# Substitutions in a minibinder against a Sulfitobacter NUDIX protein

The target is a NUDIX domain-containing protein from Sulfitobacter.

Target sequence: MNTEDETGFTGAKMALFLGQRLVVILRDDLPGLPFAGQWDLPGGGREGQETLFNCVQRECHEELGLTVLPENVLWKRRFLQENTGDPVWFFVARLRSDASERIVFGDEGQEWRMMEVAEFLRHPKGITAFQDRLRLYFEQMGELPAKKSPRCLKRGKGDEHQEDRVRRGVSPVKSVAPTRPIT

Starting binder: NESRRAFNQSRSPEVVEARAALRAFLYGLHEGAEDDLRRALRRVRRESDSPGAREYASFYARMLLGEDQ

Predicted structure:
Amino acid sequence: MNTEDETGFTGAKMALFLGQRLVVILRDDLPGLPFAGQWDLPGGGREGQETLFNCVQRECHEELGLTVLPENVLWKRRFLQENTGDPVWFFVARLRSDASERIVFGDEGQEWRMMEVAEFLRHPKGITAFQDRLRLYFEQMGELPAKKSPRCLKRGKGDEHQEDRVRRGVSPVKSVAPTRPIT
Amino acid sequence: NESRRAFNQSRSPEVVEARAALRAFLYGLHEGAEDDLRRALRRVRRESDSPGAREYASFYARMLLGEDQ
């Protein structure tokens, strides 16, 4: 169980494997756009008061039409965004390879493709922060588990996900103008 | 993940060598790092007594080197 504070985050990104290959998104190549024309990962900024996992799940669904479940997550870690110092999260997750057949590309970016991991890690147009974080994952092989905390979080469900469901009628407008990835 | 821990914590010479090759590959420390990693991971798969270490070596070979198996 990850015990880091997940409540203050401003965005999340996910290195999503479909089988053995990483799905990546080529950012729009517009003058002045941060990281224009670079290979990005699914993810984006927090909307409303959604939980961390719901944020990255929503972004993967909006951008690629894929649903990632908690059991698909191999690793997550908090970082500080380089420009703002805001808490951001980086996930690594894996689906079966046939998930690539179900991709429905959203409106963000020029295209998507599958890359071998080495190709992404060394790509001259890969977003450097995400290359570095994915290297960290492979080198650390996931966070070593802390002592298992009682998962019997019978904590009441004051989490009120009912309200969150209403906010999931998300507008494409939010996903249209990310001027920079959450690094 | 038990296989990751078995790989990360092993003191066996073949696994220690594989971890060093992995780092050289991930950070591009020298020409030939990919071939070194491929060789080191194959050695773990053939020689390690640990099923978890062998499994994770296979995972690295598939994910980083594109190998089937």

All structures and binding changes here are computed predictions, not measurements.

## Mutant 1: phenylalanine 25 to tyrosine

The starting binder is our first reference. Its Phe25, in helix 2, rests against target Ala118 and makes a backbone hydrogen bond to target Arg122. The predicted affinity of the tyrosine mutant comes out about even, so the reference stays. Both contacts persist, suggesting that the ring does the same job with or without a hydroxyl.

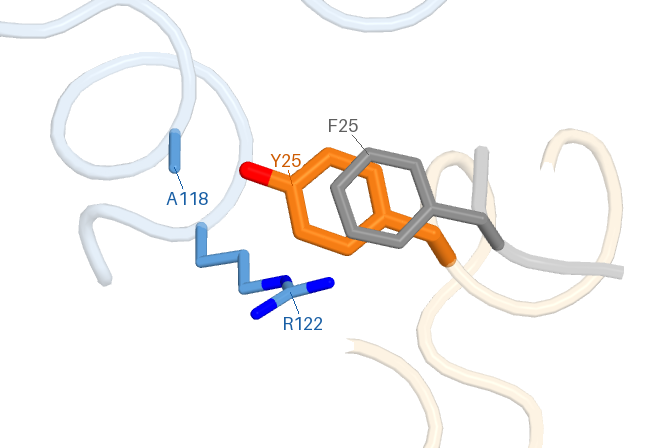
Phenylalanine 25 (old side chain, gray) to tyrosine (new, orange), with target Ala118 and Arg122 (blue). The close-ups each come from a single predicted structure, whose polar contacts are dashed; the text goes by what most predictions agree on, which may be fewer bonds.

## Mutant 2: methionine 63 to alanine

Met63, in binder helix 4, lies against target Phe17 and Phe138. The sequence containing alanine is predicted to bind more loosely. It has no reliable pose, but a methyl group probably cannot fill the space beside two aromatic rings as methionine does.

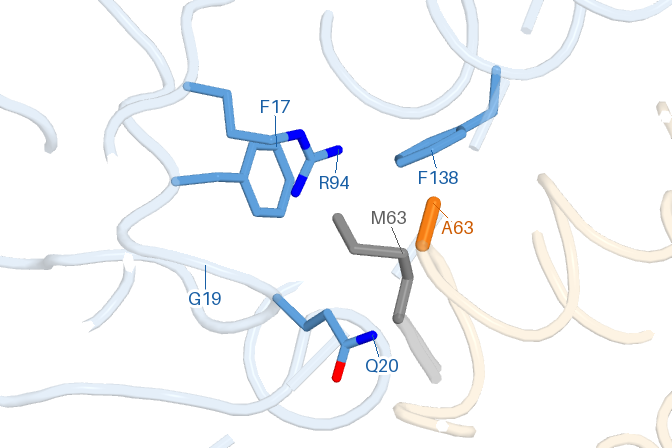
Methionine 63 to alanine, with target Phe17, Arg94 and Phe138.

## Mutant 3: tyrosine 60 to arginine

Tyr60, also in helix 4, contacts target Phe138 and Met141 and hydrogen bonds to the Phe138 backbone. The way I read the prediction, arginine is a large loss for binding. The mutant's placement is uncertain; I suspect a flexible, charged chain suits this greasy patch poorly.

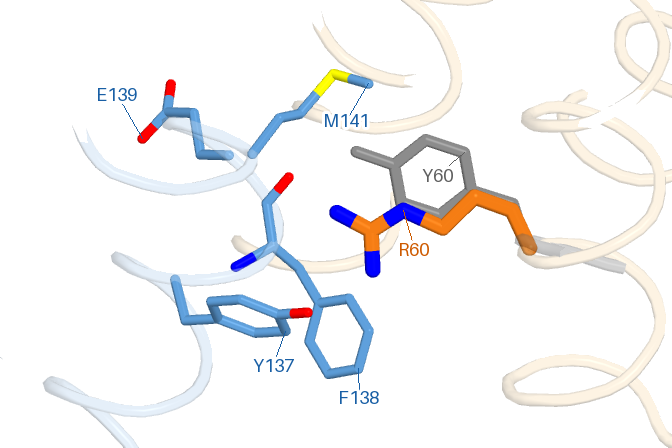
Tyrosine 60 to arginine, overlaid on the earlier pose, with target Phe138 and Met141.

## Mutant 4: tyrosine 27 to proline

Tyr27, in binder helix 2, leans on target Arg135 and Glu139 and hydrogen bonds to the latter. Given proline, predicted binding drops. No dependable pose emerges. Proline removes the ring and hydroxyl and may also distort the helix.

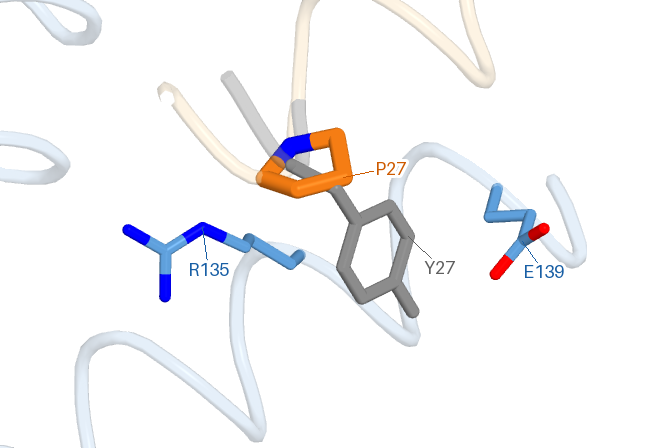
Tyrosine 27 to proline, overlaid on the earlier pose, with target Arg135 and Glu139.

## Mutant 5: arginine 4 to tryptophan

Arg4, in binder helix 1, sits against target Met141. The tryptophan mutant's computed affinity comes out ahead, and it becomes the reference.

The binder shifts, and Trp4 only grazes target Glu139, Gln140, Gly142 and Glu143. Binder Tyr27 loses its hydrogen bond, while Leu26 and Met63 give up some packing. A broad ring may suit this stretch of target, but the contacts don't explain the gain.

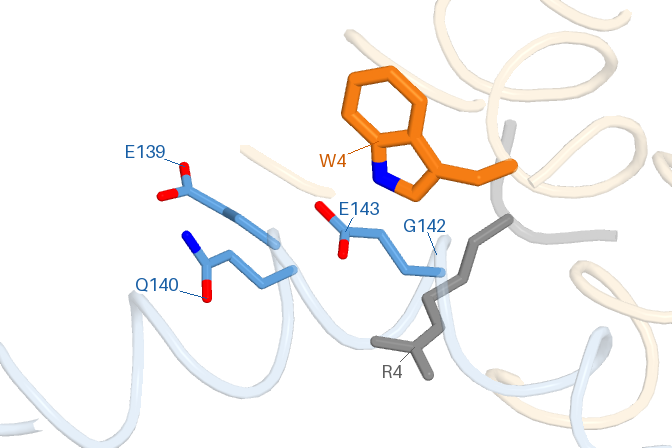
Arginine 4 to tryptophan, overlaid in the new pose, with target Glu139, Gln140, Gly142 and Glu143.

## Mutant 6: leucine 26 to phenylalanine

Leu26, in binder helix 2, nestles against target Phe138 and Glu139, and its backbone hydrogen bonds to target Arg135. The sequence containing phenylalanine is predicted to bind far more loosely. Without a trustworthy pose, my guess is that the rigid ring is too bulky here.

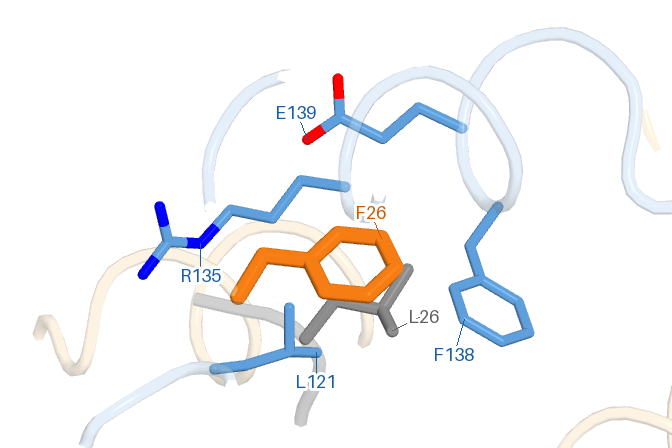
Leucine 26 to phenylalanine, with target Leu121, Arg135, Phe138 and Glu139.

## Mutant 7: glutamate 55 to aspartate, leucine 64 to serine

Both sit in binder helix 4, where Glu55 has no stable target contact and Leu64 touches target Val117 and Phe138. As I see it, the pair is a large predicted loss, and it leaves the pose unresolved. A small polar serine on a hydrophobic surface is a plausible cause, but neither substitution is tested alone.

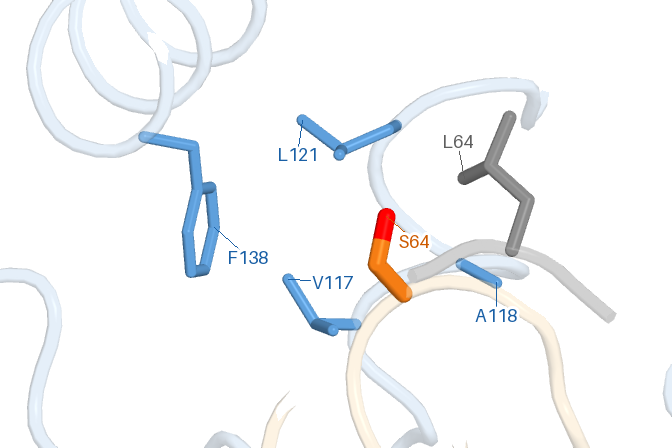
Leucine 64 to serine, with target Val117, Ala118, Leu121 and Phe138.

## Mutant 8: glutamate 55 to serine

This time Glu55, with no regular partner on the target, changes alone. Given serine, predicted binding rises, and Ser55 joins Trp4 in the reference.

Ser55 merely brushes target Leu144, but binder Phe59 now packs against that leucine, and binder Tyr27 regains its packing and hydrogen bond with target Glu139. Removing a long, charged side chain may let the hydrophobic Leu144 settle against helix 4.

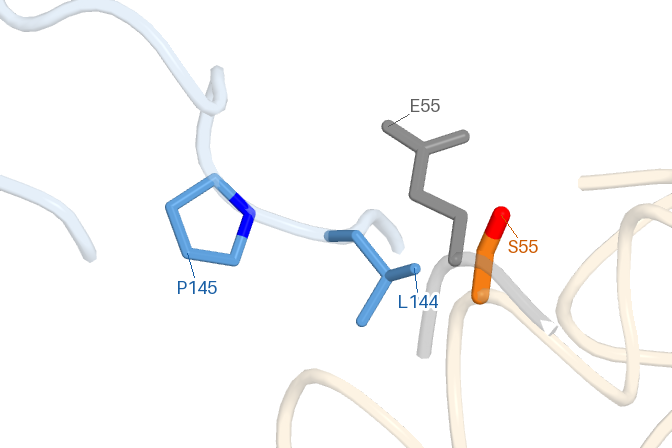
Glutamate 55 to serine, with target Leu144 and Pro145.

## Mutant 9: tyrosine 56 to phenylalanine

Tyr56, in binder helix 4, contacts target Met141 and Leu144. Set against the reference, the phenylalanine mutant's modelled affinity comes out far behind. The binder moves, Phe56 keeps only Met141, and binder Phe59 loses target Leu144 and Pro145. The hydroxyl seems to help position this target loop, though I can't point to a hydrogen bond that explains it.

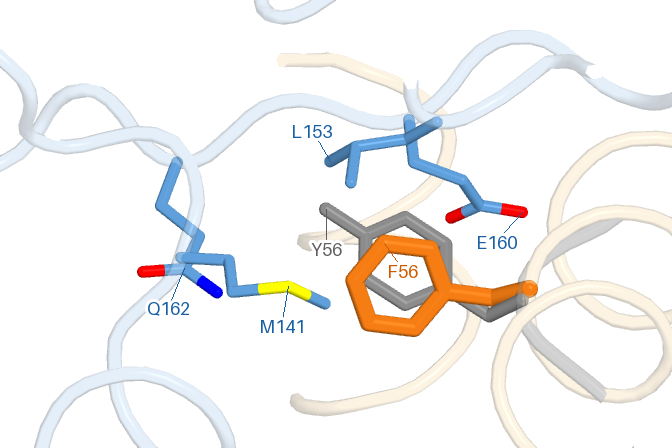
Tyrosine 56 to phenylalanine, overlaid in the new pose, with target Met141, Leu153, Glu160 and Gln162.

## Mutant 10: tyrosine 56 to phenylalanine, tyrosine 60 to leucine

Both binder tyrosines touch target Met141; Tyr56 also reaches Leu144, while Tyr60 packs against Phe138 and bonds to its backbone. The sequence containing both substitutions is expected to bind more loosely.

Phe56 retains Met141, Leu60 hardly reaches Phe138, and binder Tyr27 and Phe59 lose contacts. Leucine's side chain cannot supply the hydrogen bond, yet the setback is milder than with Phe56 alone, so the effects apparently don't just add up.

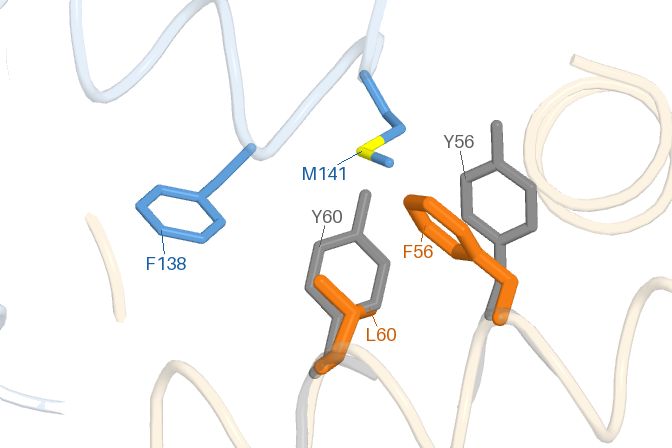
Tyrosine 56 to phenylalanine and tyrosine 60 to leucine, overlaid in the new pose, with target Phe138 and Met141.

## Mutant 11: tyrosine 56 to arginine

Here the binder ring lying on target Met141 and Leu144 gives way to a positively charged chain. I read this as a loss for predicted binding. Arg56 only skims target Phe138, Met141 and Gly142, and binder Phe59 again lets go of Leu144 and Pro145. Apparently neither a long polar chain nor a bare ring supports this loop as tyrosine does.

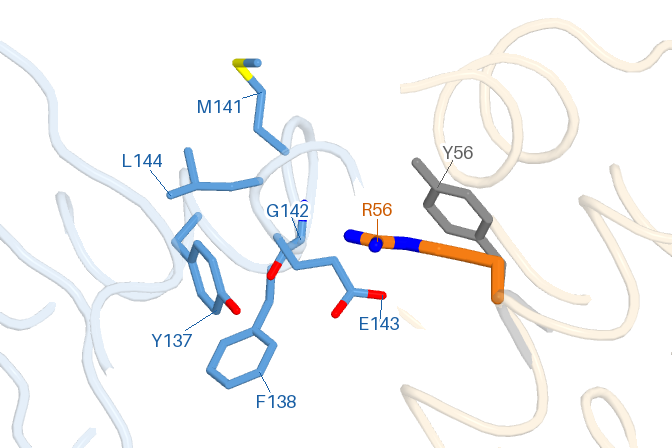
Tyrosine 56 to arginine, with target Phe138, Met141, Gly142 and Leu144.

## Mutant 12: glutamate 31 to aspartate, glutamate 34 to aspartate

Neither Glu31, in a binder loop, nor Glu34, in helix 3, touches the target consistently. With both shortened, computed binding rises, and both aspartates enter the reference.

Asp34 forms a salt bridge with target Arg122, while Asp31 still has no partner. The shorter chain may hold its charge in a better spot, although the gain can only be assigned to the pair.

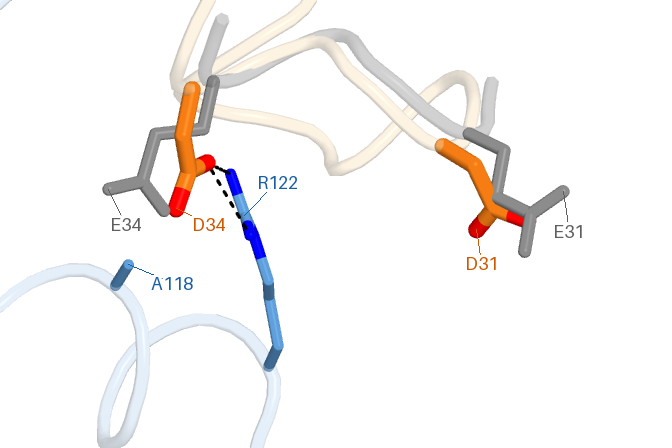
Glutamates 31 and 34 to aspartate, with target Ala118 and Arg122.

## Mutant 13: histidine 30 to proline

His30 lies in the binder loop after helix 2, without a lasting target contact. The proline mutant's predicted affinity falls far behind the reference. Pro30 makes no steady contact either, but binder Leu26 loses its packing against target Arg135, and Phe59 loses target Pro145. Proline's restricted backbone may reshape the loop and disturb the adjoining helices.

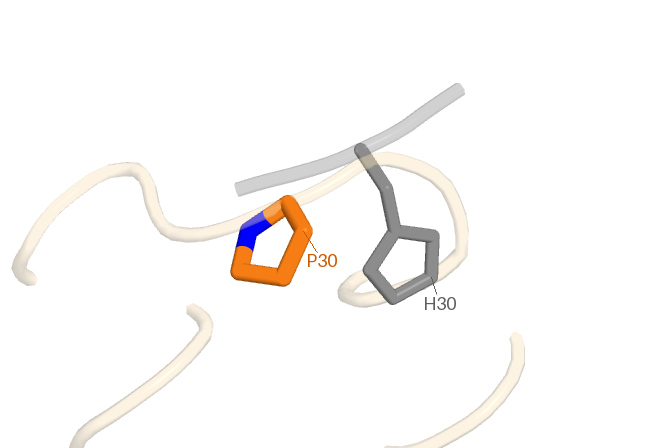
Histidine 30 to proline, with no target residue close enough to draw.

## Mutant 14: tyrosine 27 to arginine

Binder Tyr27 covers target Arg135 and Glu139, hydrogen bonding to the glutamate. The sequence containing arginine is modelled as binding more loosely. Arg27 forms a salt bridge with Glu139, but binder Arg23 loses its own, the pose changes, and binder Tyr56 and Phe59 leave target Leu144. It looks like one salt bridge traded for another at the cost of the ring's packing.

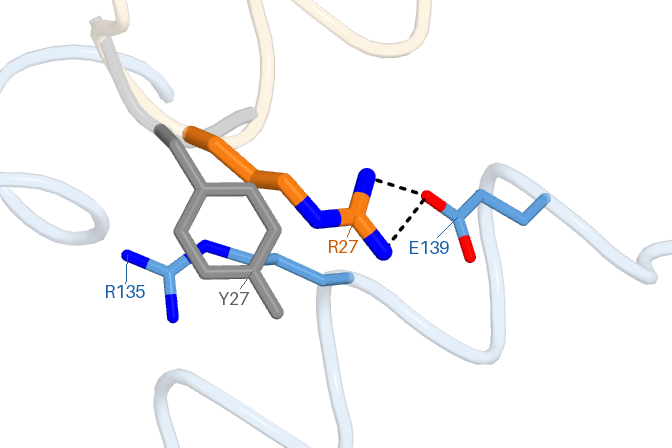
Tyrosine 27 to arginine, with target Arg135 and Glu139.

## Mutant 15: alanine 53 to valine

Ala53, in binder helix 4, has no persistent target contact. To my eye, valine is a loss for computed binding. Val53 stays off the target too, yet binder Trp4 swaps a hydrogen bond to the target Met141 backbone for packing, and Phe59 loses target Leu144 and Pro145. Valine is bulkier and less comfortable in helices, so it may nudge the fold.

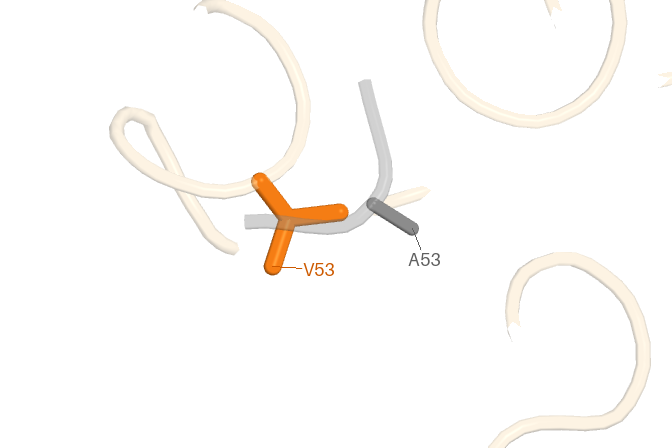
Alanine 53 to valine, with no target residue near enough to show.

## Mutant 16: glutamate 2 to aspartate

Glu2, at the start of binder helix 1, makes no steady contact with the target. Given aspartate, predicted binding drops. Asp2 also lacks a partner, and binder Phe59 loses target Pro145. Nothing at the substituted position explains the result.

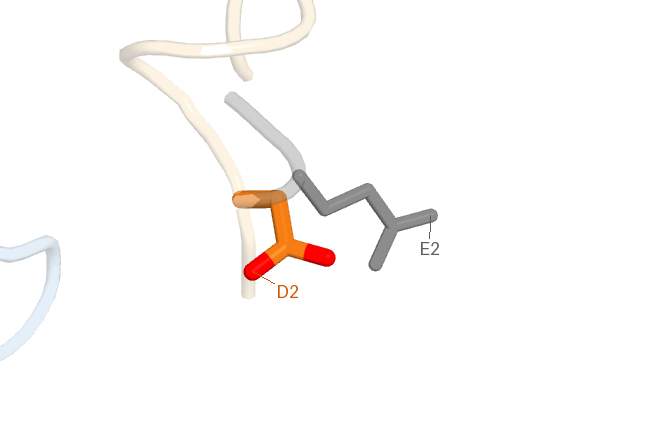
Glutamate 2 to aspartate, with no target residue in drawing range.

## Mutant 17: arginine 39 to aspartate, alanine 53 to valine

Neither Arg39, in binder helix 3, nor Ala53 engages the target steadily. The double mutant's expected affinity comes out behind the reference. The new residues don't engage it either, while binder Asn1 loses its bond to target Gly142 and Phe59 loses target Leu144. Val53 is already unfavorable alone, so the charge reversal's role is unclear.

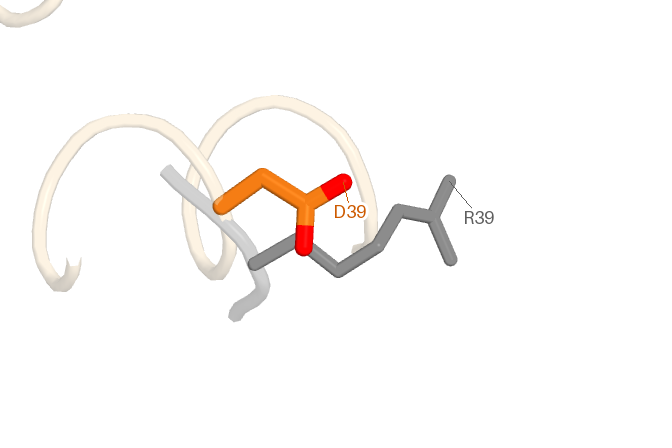
Arginine 39 to aspartate, with no target residue close enough to appear.

## Mutant 18: asparagine 1 to arginine

Asn1, at the binder's N-terminus, hydrogen bonds to the backbone of target Gly142. The sequence containing arginine is predicted to bind more loosely. Arg1 finds no stable partner, so the missing hydrogen bond is a likely reason.

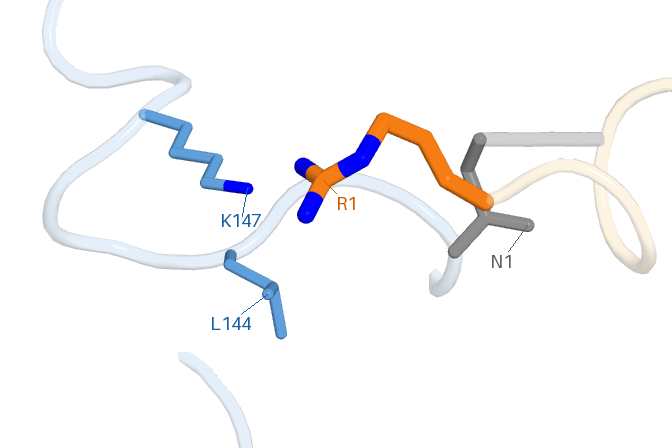
Asparagine 1 to arginine, overlaid in the new pose, with target Leu144 and Lys147.

## What this target wants from a binder

The best design is mutant 12, carrying Trp4, Asp31, Asp34 and Ser55. Its predicted binding is far better than the starting binder's, and its interface is modelled with confidence.

Final binder: NESWRAFNQSRSPEVVEARAALRAFLYGLHDGADDDLRRALRRVRRESDSPGARSYASFYARMLLGEDQ

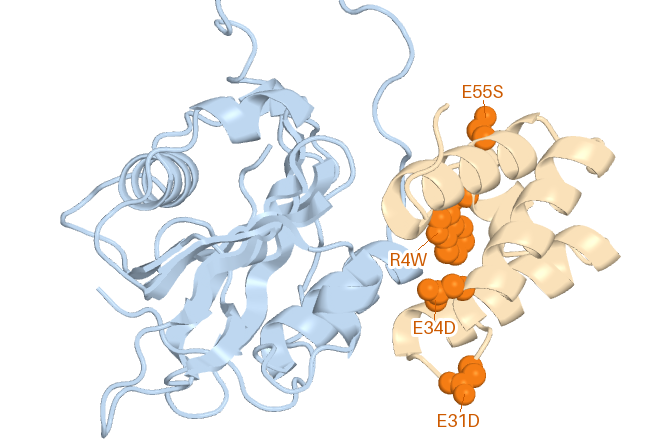
The final complex, with the target pale blue, the binder pale orange and the substituted side chains as orange spheres.

The predictions favor hydrophobic packing around target Phe138, supplied by binder Leu26, Phe59, Tyr60, Met63 and Leu64. They prefer leucine to phenylalanine at 26 and methionine to alanine at 63. Tyrosine is favored at 27 and 60, where it both packs and hydrogen bonds, and at 56, where even phenylalanine falls well short. Position 25 accepts either ring.

Along the target loop from Met141 to Pro145, the favored binder has a small serine at 55, with Tyr56 and Phe59 against Leu144. Tryptophan at 4 and asparagine at 1 hydrogen bond to that loop's backbone. Salt bridges join binder Arg23 to target Glu139 and binder Asp34, introduced together with Asp31, to target Arg122.

The predictions argue against arginine in place of the interface tyrosines or Asn1, proline at 27 or 30, and trimming the hydrophobic side chains of helix 4. They also disfavor valine at 53 and aspartate at 2, so a position without target contacts is not necessarily free to change.